An exposed β-strand poses two chemical problems for a binder: its backbone needs precisely placed hydrogen-bond partners, and its side chains need a complementary surface. The site here, on a bacterial PABS domain-containing protein, combines such a strand with a neighboring helix that mixes aromatic and charged groups. The binder is an 88-residue miniprotein. All structures and outcomes described here are model predictions, and none comes from an experiment.

Target sequence: MSHFFEILHTTDQWGDIHVMSDSDNYYLTFGGGGQQSGMQINQPDRLLFQYTQSMMLALLFCPNAKSALLLGLGAGSIAKSLLLFDDDIQVTAVELRKKVQEIAHQWFELPSTDRLTIEITDAFQFIKKTDQQSDILFVDLYLDSGIQDSIANKKFIRNCHKALNEQGILVLNLWDEGKGYLPFDLDFLEEEFTSQALTIVTDEGNIIVIIGKNYQADPHPRKLQSEAKKLGEKLKIPLQRLLNQLQVRI

Starting binder: MSEAFLALLEELRDILSEPLEEDGTPDGFEAAYARAFKLVRRNPDLSEEEKERAEAFLIAVGSSVDPAPDFASDMRRRLAEAFERAQR

Structure prediction before any mutation:
């Protein structure tokens, strides 16, 4: 808790970048109080934070996914977990800051592999212009009120919908901005996707939203217990416990 | 300090020097710095005290990377000073 120390402070055109350590973990930070990403040094493929672990619940609803699009790379933890999930999956990760990609390779053990393509560009421009369609789409961007307003934008949501294959799954990492409720139009989202959203509130205060394109994900834990156990063991995270907390809407 | 520690310290100095002699760029140095840190962390022959001293050496040289015209000469000076302190 109290003894973070700085291993690296560097900069790019968008500002400061820090790699911090607490003896067991490395953390990637940008100088604010915002969402961290990180890696457990002795288990580099395991997701360190509950919010990223919770986002992987979405895989229970598309167990045969062979393509994933990830908006936001950070330390690369979700990308690494997806590569562990399936040996043949093709992952495209979109990251604005080339220095973040470099640090993910240098400090966070992000692999160079044919199964991972990294696009250095603005995520909102990428999703607007892309004709790529994926089985699952993760939105995991550095959260501040400006970024979350952009994620809540209706055009962005329509672009995400367009970028998914039929019955594909969208996963959003959101937060309540300290308000005690989610300032996000879930009715619009559900109307656009023609299904009900599932949500989980994490210990860090994130609100993870999972929704299927023309496909209703069924959150009943009893039906998914065996699959959550298998996936949780493979990814080394407590998916059975997290599944029990997944609900239709907040 | 053990013979393993002194040998590692010289290896770390050489790793950090190479990019400064070649192109003198912050990006080259940052890559070398990350490699050097991994060598310390993964070394099976060092005591915890020796690992802490090696990490302190690396941090003294490379924890703040500022792109400036005199970057390479500044880093070479930091490296020499930190190396002398780490040997005492």
């Amino acid at each position: 808790m109290s003894h973070f120390f700085e291993i690296l402070h560097t900069t790019d055109q968008w500002g400061d970048i820090h790699v911090m350590s607490d003896s067991d973990n490395y953390y990637l930070t940008f100088g604010g109080g915002g969402q961290q990403s990180g890696m457990q040094i002795n288990q580099p493929d395991r997701l360190l934070f509950q919010y990223t672990q919770s986002m992987m619940l979405a895989l229970l609803f598309c167990p045969n996914a062979k393509s994933a699009l990830l908006l936001g790379l950070g330390a690369g933890s979700i990308a690494k977990s997806l590569l562990l999930f399936d040996d043949d999956i093709q992952v495209t990760a979109v990251e604005l800051r080339k220095k973040v990609q470099e640090i993910a390779h240098q400090w966070f053990e992000l692999p160079s592999t044919d199964r991972l393509t990294i696009e250095i560009t603005d995520a909102f421009q990428f999703i607007k212009k892309t004709d790529q369609q994926s089985d699952i789409l993760f939105v995991d961007l550095y959260l501040d009120s400006g970024i979350q307003d952009s994620i809540a934008n209706k055009k962005f949501i329509r672009n995400c919908h367009k970028a998914l294959n039929e019955q594909g799954i969208l996963v959003l990492n959101l937060w309540d901005e300290g308000k005690g409720y989610l300032p996000f139009d879930l009715d619009f989202l559900e109307e656009e996707f023609t299904s009900q959203a599932l949500t989980i509130v994490t210990d860090e205060g994130n609100i993870i939203v999972i929704i299927g394109k023309n496909y209703q994900a069924d959150p009943h834990p009893r039906k998914l217990q065996s699959e959550a156990k298998k996936l949780g063991e493979k990814l080394k995270i407590p998916l059975q416990r997290l599944l029990n907390q997944l609900q239709v809407r907040i | 300090m053990s013979e393993a520690f002194l040998a590692l310290l010289e290896e770390l100095r050489d790793i950090l020097s190479e990019p400064l002699e070649e192109d003198g760029t912050p990006d080259g140095f940052e890559a070398a710095y990350a490699r050097a840190f991994k060598l310390v962390r993964r070394n099976p022959d060092l005591s915890e005290e020796e690992k802490e001293r090696a990490e302190a050496f690396l941090i003294a040289v490379g924890s703040s990377v500022d792109p400036a015209p005199d970057f390479a000469s500044d880093m070479r000076r930091r490296l020499a000073e930190a190396f002398e302190r780490a040997q005492r």

At the start, the binder's second helix lies against the target's Ile7, Leu8, Gln106 and Trp107, while a binder loop pairs with the backbone of target His9. Each design below mutates the best design so far and is compared with it.

V65P changes a binder loop valine whose backbone hydrogen-bonds to that of target His9. In this variant, the predicted interaction with the target is greatly weakened. No reliable bound arrangement emerges. Proline lacks an amide hydrogen and restricts the backbone, so it probably disrupts the pairing with the strand.

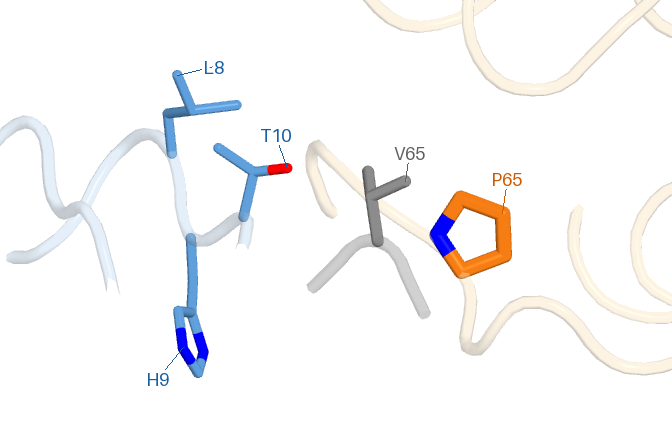
V65P near target Leu8, His9 and Thr10, with the old side chain in gray, the new one in orange and target residues in blue. These views use one predicted model apiece and draw its polar contacts as dashes; the discussion ignores those that don't recur across predictions.

A34S adds a hydroxyl to a helix 2 alanine that rests against target Gln106 and Trp107. At first look, it seems to hurt predicted binding badly. Serine keeps these contacts and even hydrogen-bonds to the Gln106 backbone. That bond may not repay the cost of stripping water from a hydroxyl in a snug, largely nonpolar spot.

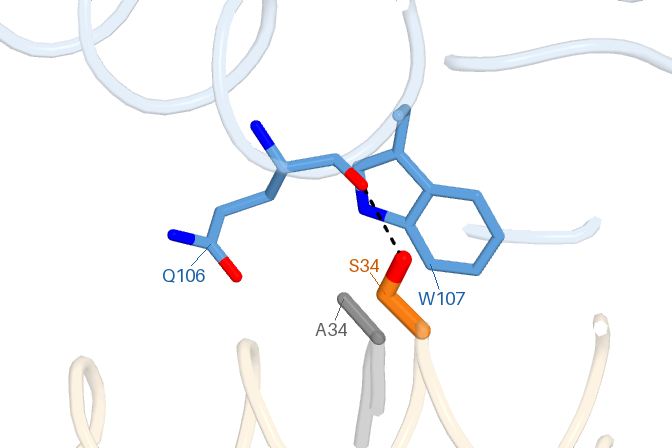
A34S beside target Gln106 and Trp107.

D66F replaces a binder loop aspartate that makes no lasting contact with the target. The binder's modelled hold is stronger, and this becomes the best design so far. Phe66 lies across target His9, Thr10 and Thr11, while binder Val65 now touches Leu8 and gains a backbone hydrogen bond to Thr10. The ring probably covers unused strand surface and helps seat the loop.

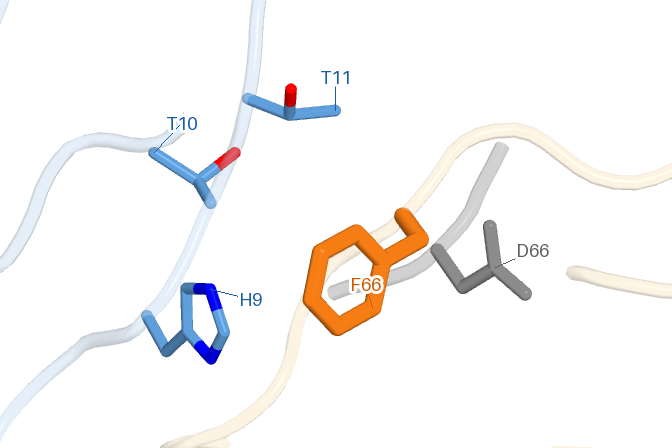
D66F with target His9, Thr10 and Thr11.

V65T, made with Phe66 in place, alters the valine that now touches target Leu8 and hydrogen-bonds through its backbone to His9 and Thr10. It is predicted to be unfavorable for binding. Threonine keeps the His9 pairing and hydrogen-bonds to Thr10, but the Leu8 contact disappears, as does Phe66's contact with Thr10. Since threonine and valine are similar in shape, the position seems to need a nonpolar side chain as well as an ordinary backbone.

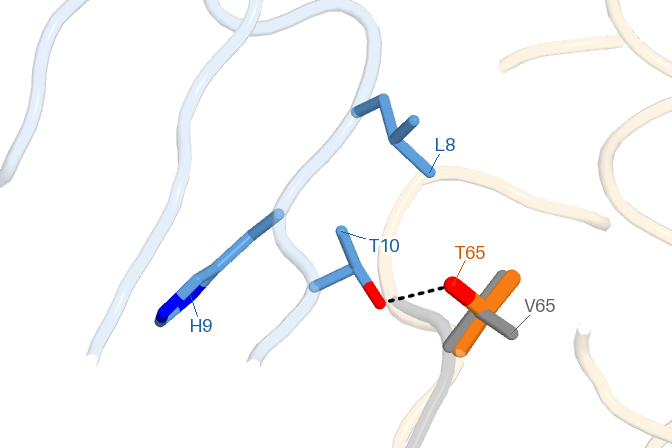
V65T with target Leu8, His9 and Thr10.

S63G removes the side chain from another binder loop residue that pairs with the backbone of target His9. The computed interaction is essentially preserved, and Ser63 stays. Glycine makes the same hydrogen bond, which suggests that the main chain does the work here.

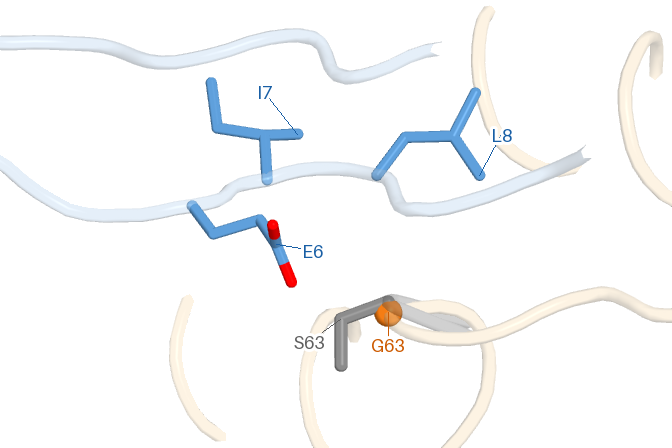
S63G near target Glu6, Ile7 and Leu8.

P26F replaces a proline at the start of the binder's helix 2 that has no persistent target contact. A quick assessment suggests a severe loss of predicted binding. The model cannot place this binder with confidence. No lost contact explains this, though proline may help shape the beginning of the helix.

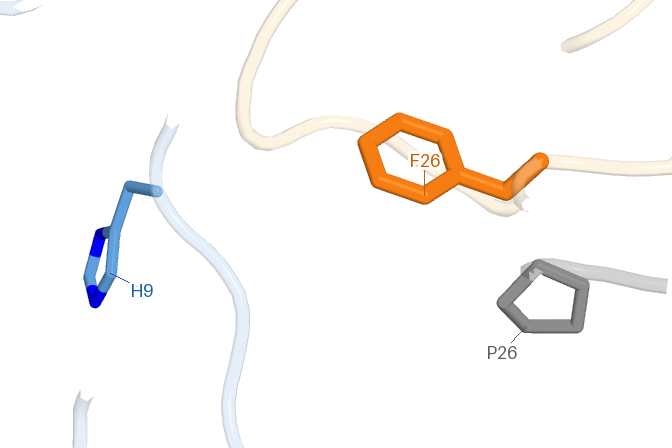
P26F with target His9.

R41Y changes a helix 2 arginine that lies against target Tyr26. The binder's predicted hold is much weaker. Tyrosine instead touches target Ile41 and hydrogen-bonds to Glu109, and binder Glu30 loses its packing against Thr10. The new contacts apparently cannot replace what the long, flexible arginine offers at Tyr26.

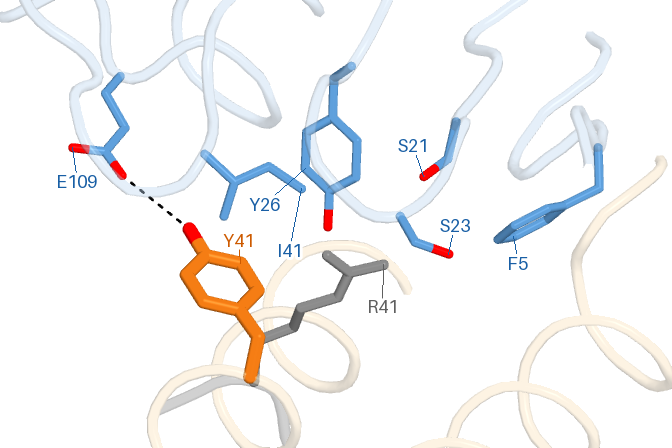
R41Y among target Phe5, Ser21, Ser23, Tyr26, Ile41 and Glu109.

A34V enlarges the binder alanine facing target Gln106 and Trp107. It is computed to be very unfavorable for binding. Valine still touches both, but binder Asp27 loses its salt bridge to target Lys99, and binder Glu30 loses its contacts with Thr10. A branched side chain probably wedges the helix outward, with effects a turn or two away.

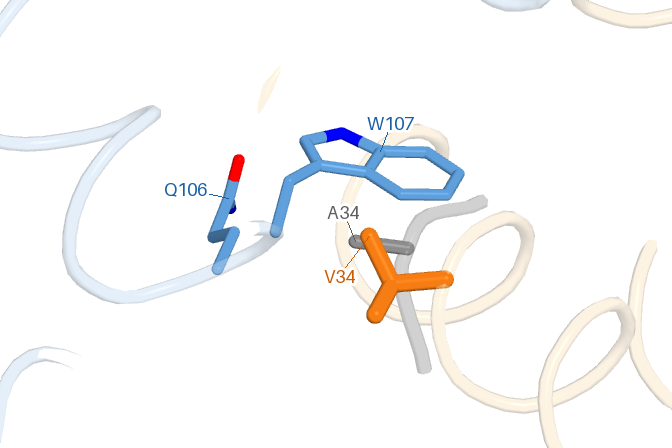
A34V beside target Gln106 and Trp107.

A34W puts an indole ring on that same alanine, next to target Gln106 and Trp107. The modelled interaction is greatly weakened. No dependable docking is found, presumably because the ring has no room. Together with serine and valine, this suggests that the spot suits a side chain both tiny and nonpolar.

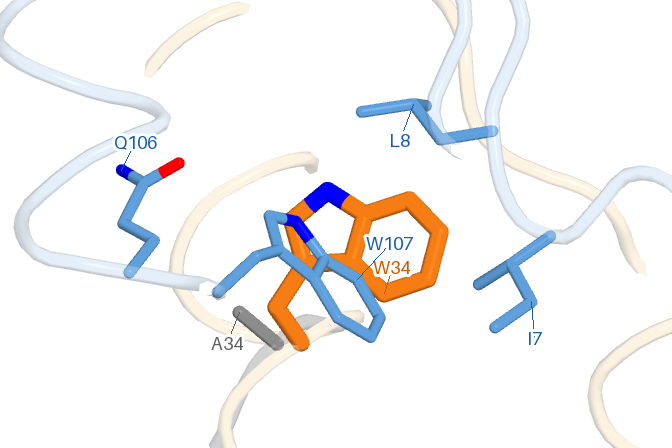
A34W laid onto the earlier design's pose, with target Ile7, Leu8, Gln106 and Trp107.

K38E reverses the charge of a helix 2 lysine that only grazes target Gln106 in the best design so far. On a first pass, it seems to hurt predicted binding a great deal. Glutamate finds no stable partner, and binder Arg41 shifts from target Tyr26 to Ile41. Lys38 hydrogen-bonds to the Gln106 backbone in the starting design, so a positive charge may suit the carbonyls of this target helix, which glutamate would repel.

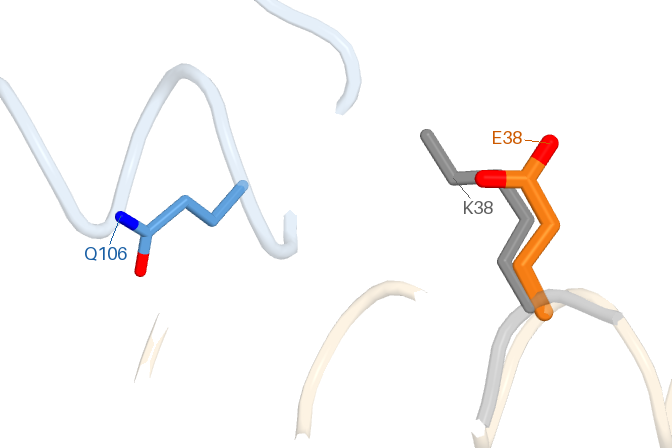
K38E near target Gln106.

A31R lengthens a helix 2 alanine that just brushes target Gln106. The binder's expected hold is about the same, so Ala31 is retained. Arginine makes equally faint contact, and probably extends into solvent from the rim of the interface.

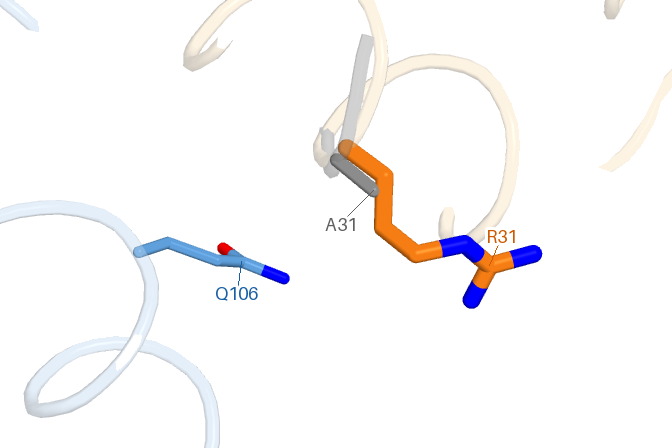
A31R near target Gln106.

F37A removes a helix 2 ring that sits against target Ile7 and Trp107. It is predicted to be strongly unfavorable for binding. Alanine still touches Trp107 but no longer reaches Ile7. Binder Arg41 picks up target Ile41 and a salt bridge to Glu109, yet these apparently cannot make up for a gap in the hydrophobic center.

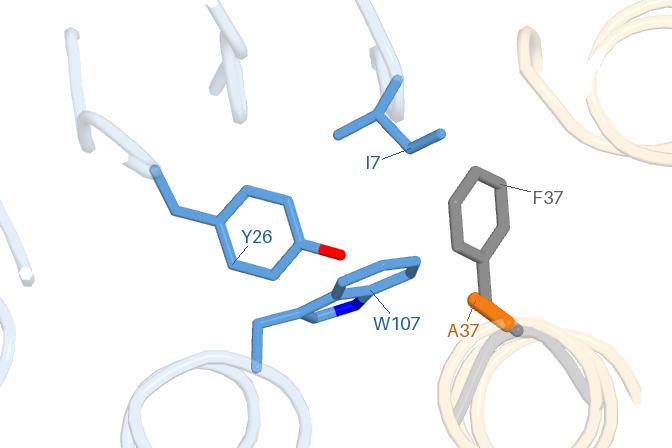
F37A with target Ile7, Tyr26 and Trp107.

E30L replaces a helix 2 glutamate that touches and hydrogen-bonds to target Thr10 and forms a salt bridge with Lys99. The predicted interaction is strengthened, and the best design so far becomes D66F+E30L. Leucine gives up those polar bonds and nestles against Leu8 and Lys99. Lysine has a long hydrocarbon stem, and covering it along with Leu8 is probably worth more than a salt bridge that competes with water.

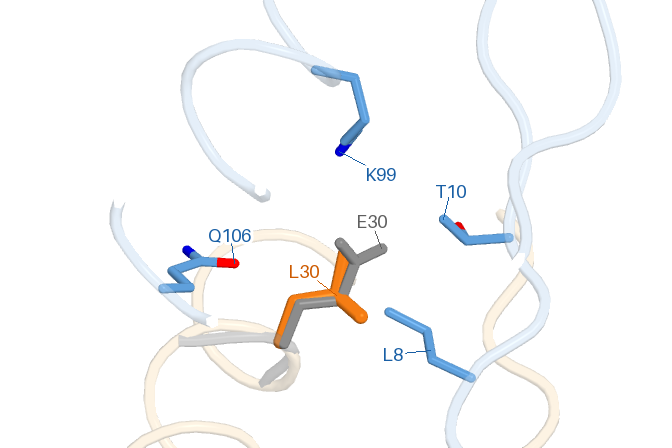
E30L among target Leu8, Thr10, Lys99 and Gln106.

E84P alters a glutamate in the binder's helix 4 that has no regular contact with the target. At a glance, predicted binding seems to suffer greatly. Proline makes no contact either, but binder Arg41 loses its packing against target Tyr26. Proline tends to break helices, so the effect may pass through the binder's fold, although the contacts alone cannot establish that.

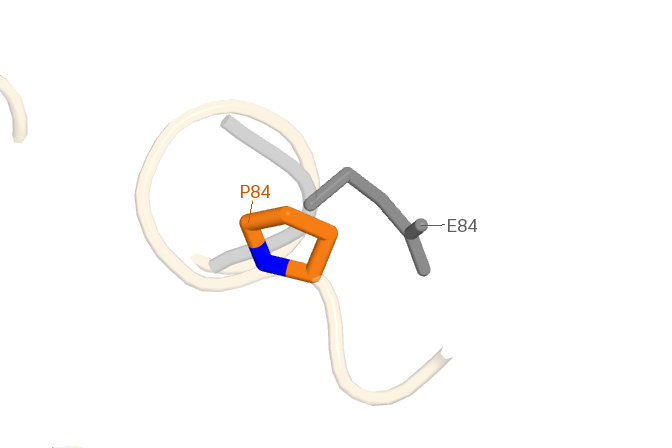
E84P, with no target residue close enough to be drawn.

R41F replaces the binder arginine that now both lies against target Tyr26 and hydrogen-bonds to it. The binder's computed hold is far weaker. Phenylalanine touches target Ile41 instead, much as tyrosine did. Both rings abandon Tyr26, supporting the idea that arginine's reach and polar tip suit this position.

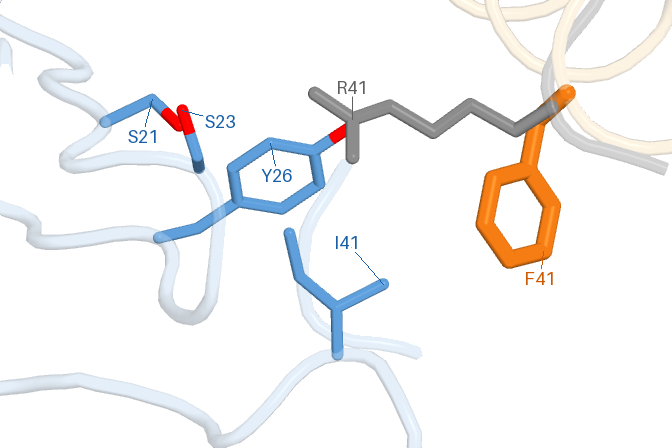
R41F among target Ser21, Ser23, Tyr26 and Ile41.

L30M changes the binder leucine that contacts target Leu8 and Lys99. It is predicted to be roughly neutral for binding, and Leu30 remains. Methionine keeps Lys99 and trades Leu8 for Thr10 and Ile103. This patch seems to accept nonpolar side chains of differing shape.

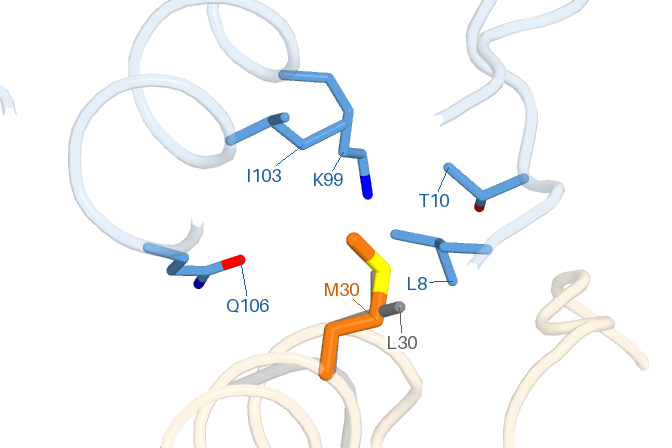
L30M among target Leu8, Thr10, Lys99, Ile103 and Gln106.

G62N adds a side chain to a glycine at the end of the binder's helix 3 that lightly touches target Ile7 and Leu8. The modelled interaction is much weakened. Asparagine's own contacts stay faint, but binder Ser63 loses its backbone bond to His9 and Val65 leaves Leu8. Glycine probably lets the loop approach the strand more closely than asparagine can.

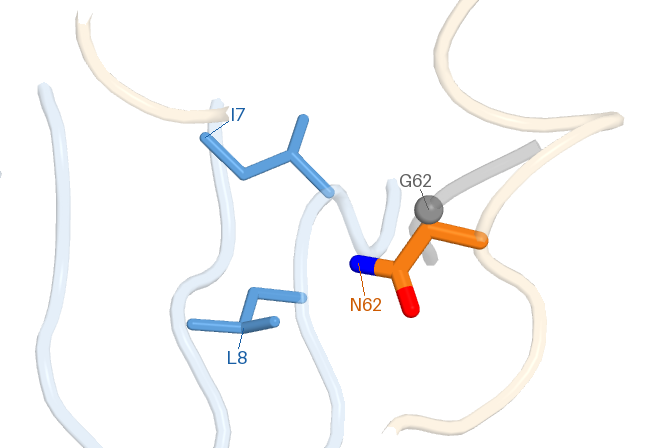
G62N near target Ile7 and Leu8.

The best design overall is D66F+E30L. It is predicted to bind far better than the starting design, and its interface is modelled with confidence.

Final binder: MSEAFLALLEELRDILSEPLEEDGTPDGFLAAYARAFKLVRRNPDLSEEEKERAEAFLIAVGSSVFPAPDFASDMRRRLAEAFERAQR

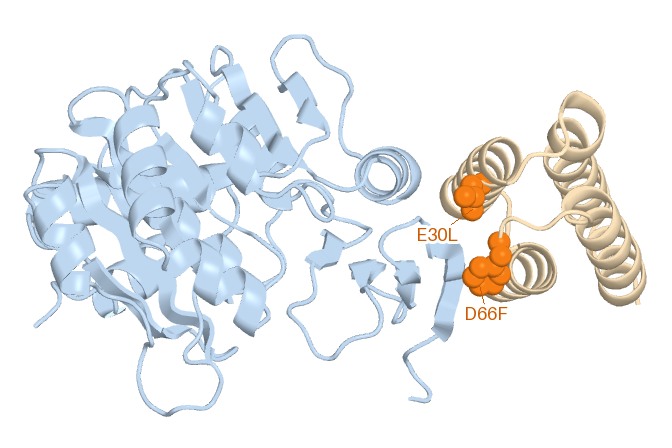
The whole final complex, with the target in pale blue, the binder in pale orange and the side chains that differ from the start as orange spheres.

The predictions favor a binder that pairs with the target's strand and covers the nonpolar surface around it. Binder positions 63 and 65 supply backbone hydrogen bonds to His9, best supported by glycine at 62 and nonpolar valine at 65. An aromatic ring at 66 covers His9 through Thr11. On helix 2, the models prefer leucine or methionine at 30 beside target Lys99, a tiny alanine at 34 against Gln106 and Trp107, and a large hydrophobic ring at 37 over Ile7 and Trp107. Lysine at 38 and arginine at 41 provide long, positive side chains for the Gln106 backbone and Tyr26. Binder Tyr33, Ile59 and Asp27 also make contacts, with the hydrophobic center, Phe5 and Lys99 respectively, but were never varied. Position 31 and the side chain at 63 appear tolerant.

The predictions argue against bulk at 34 or 62, hydroxyls at 34 or 65, a small residue at 37, negative charge at 38 and aromatic rings at 41. They also favor keeping Pro26 and leaving proline out of positions 65 and 84, since even residues away from the target can matter for how the binder presents its surface.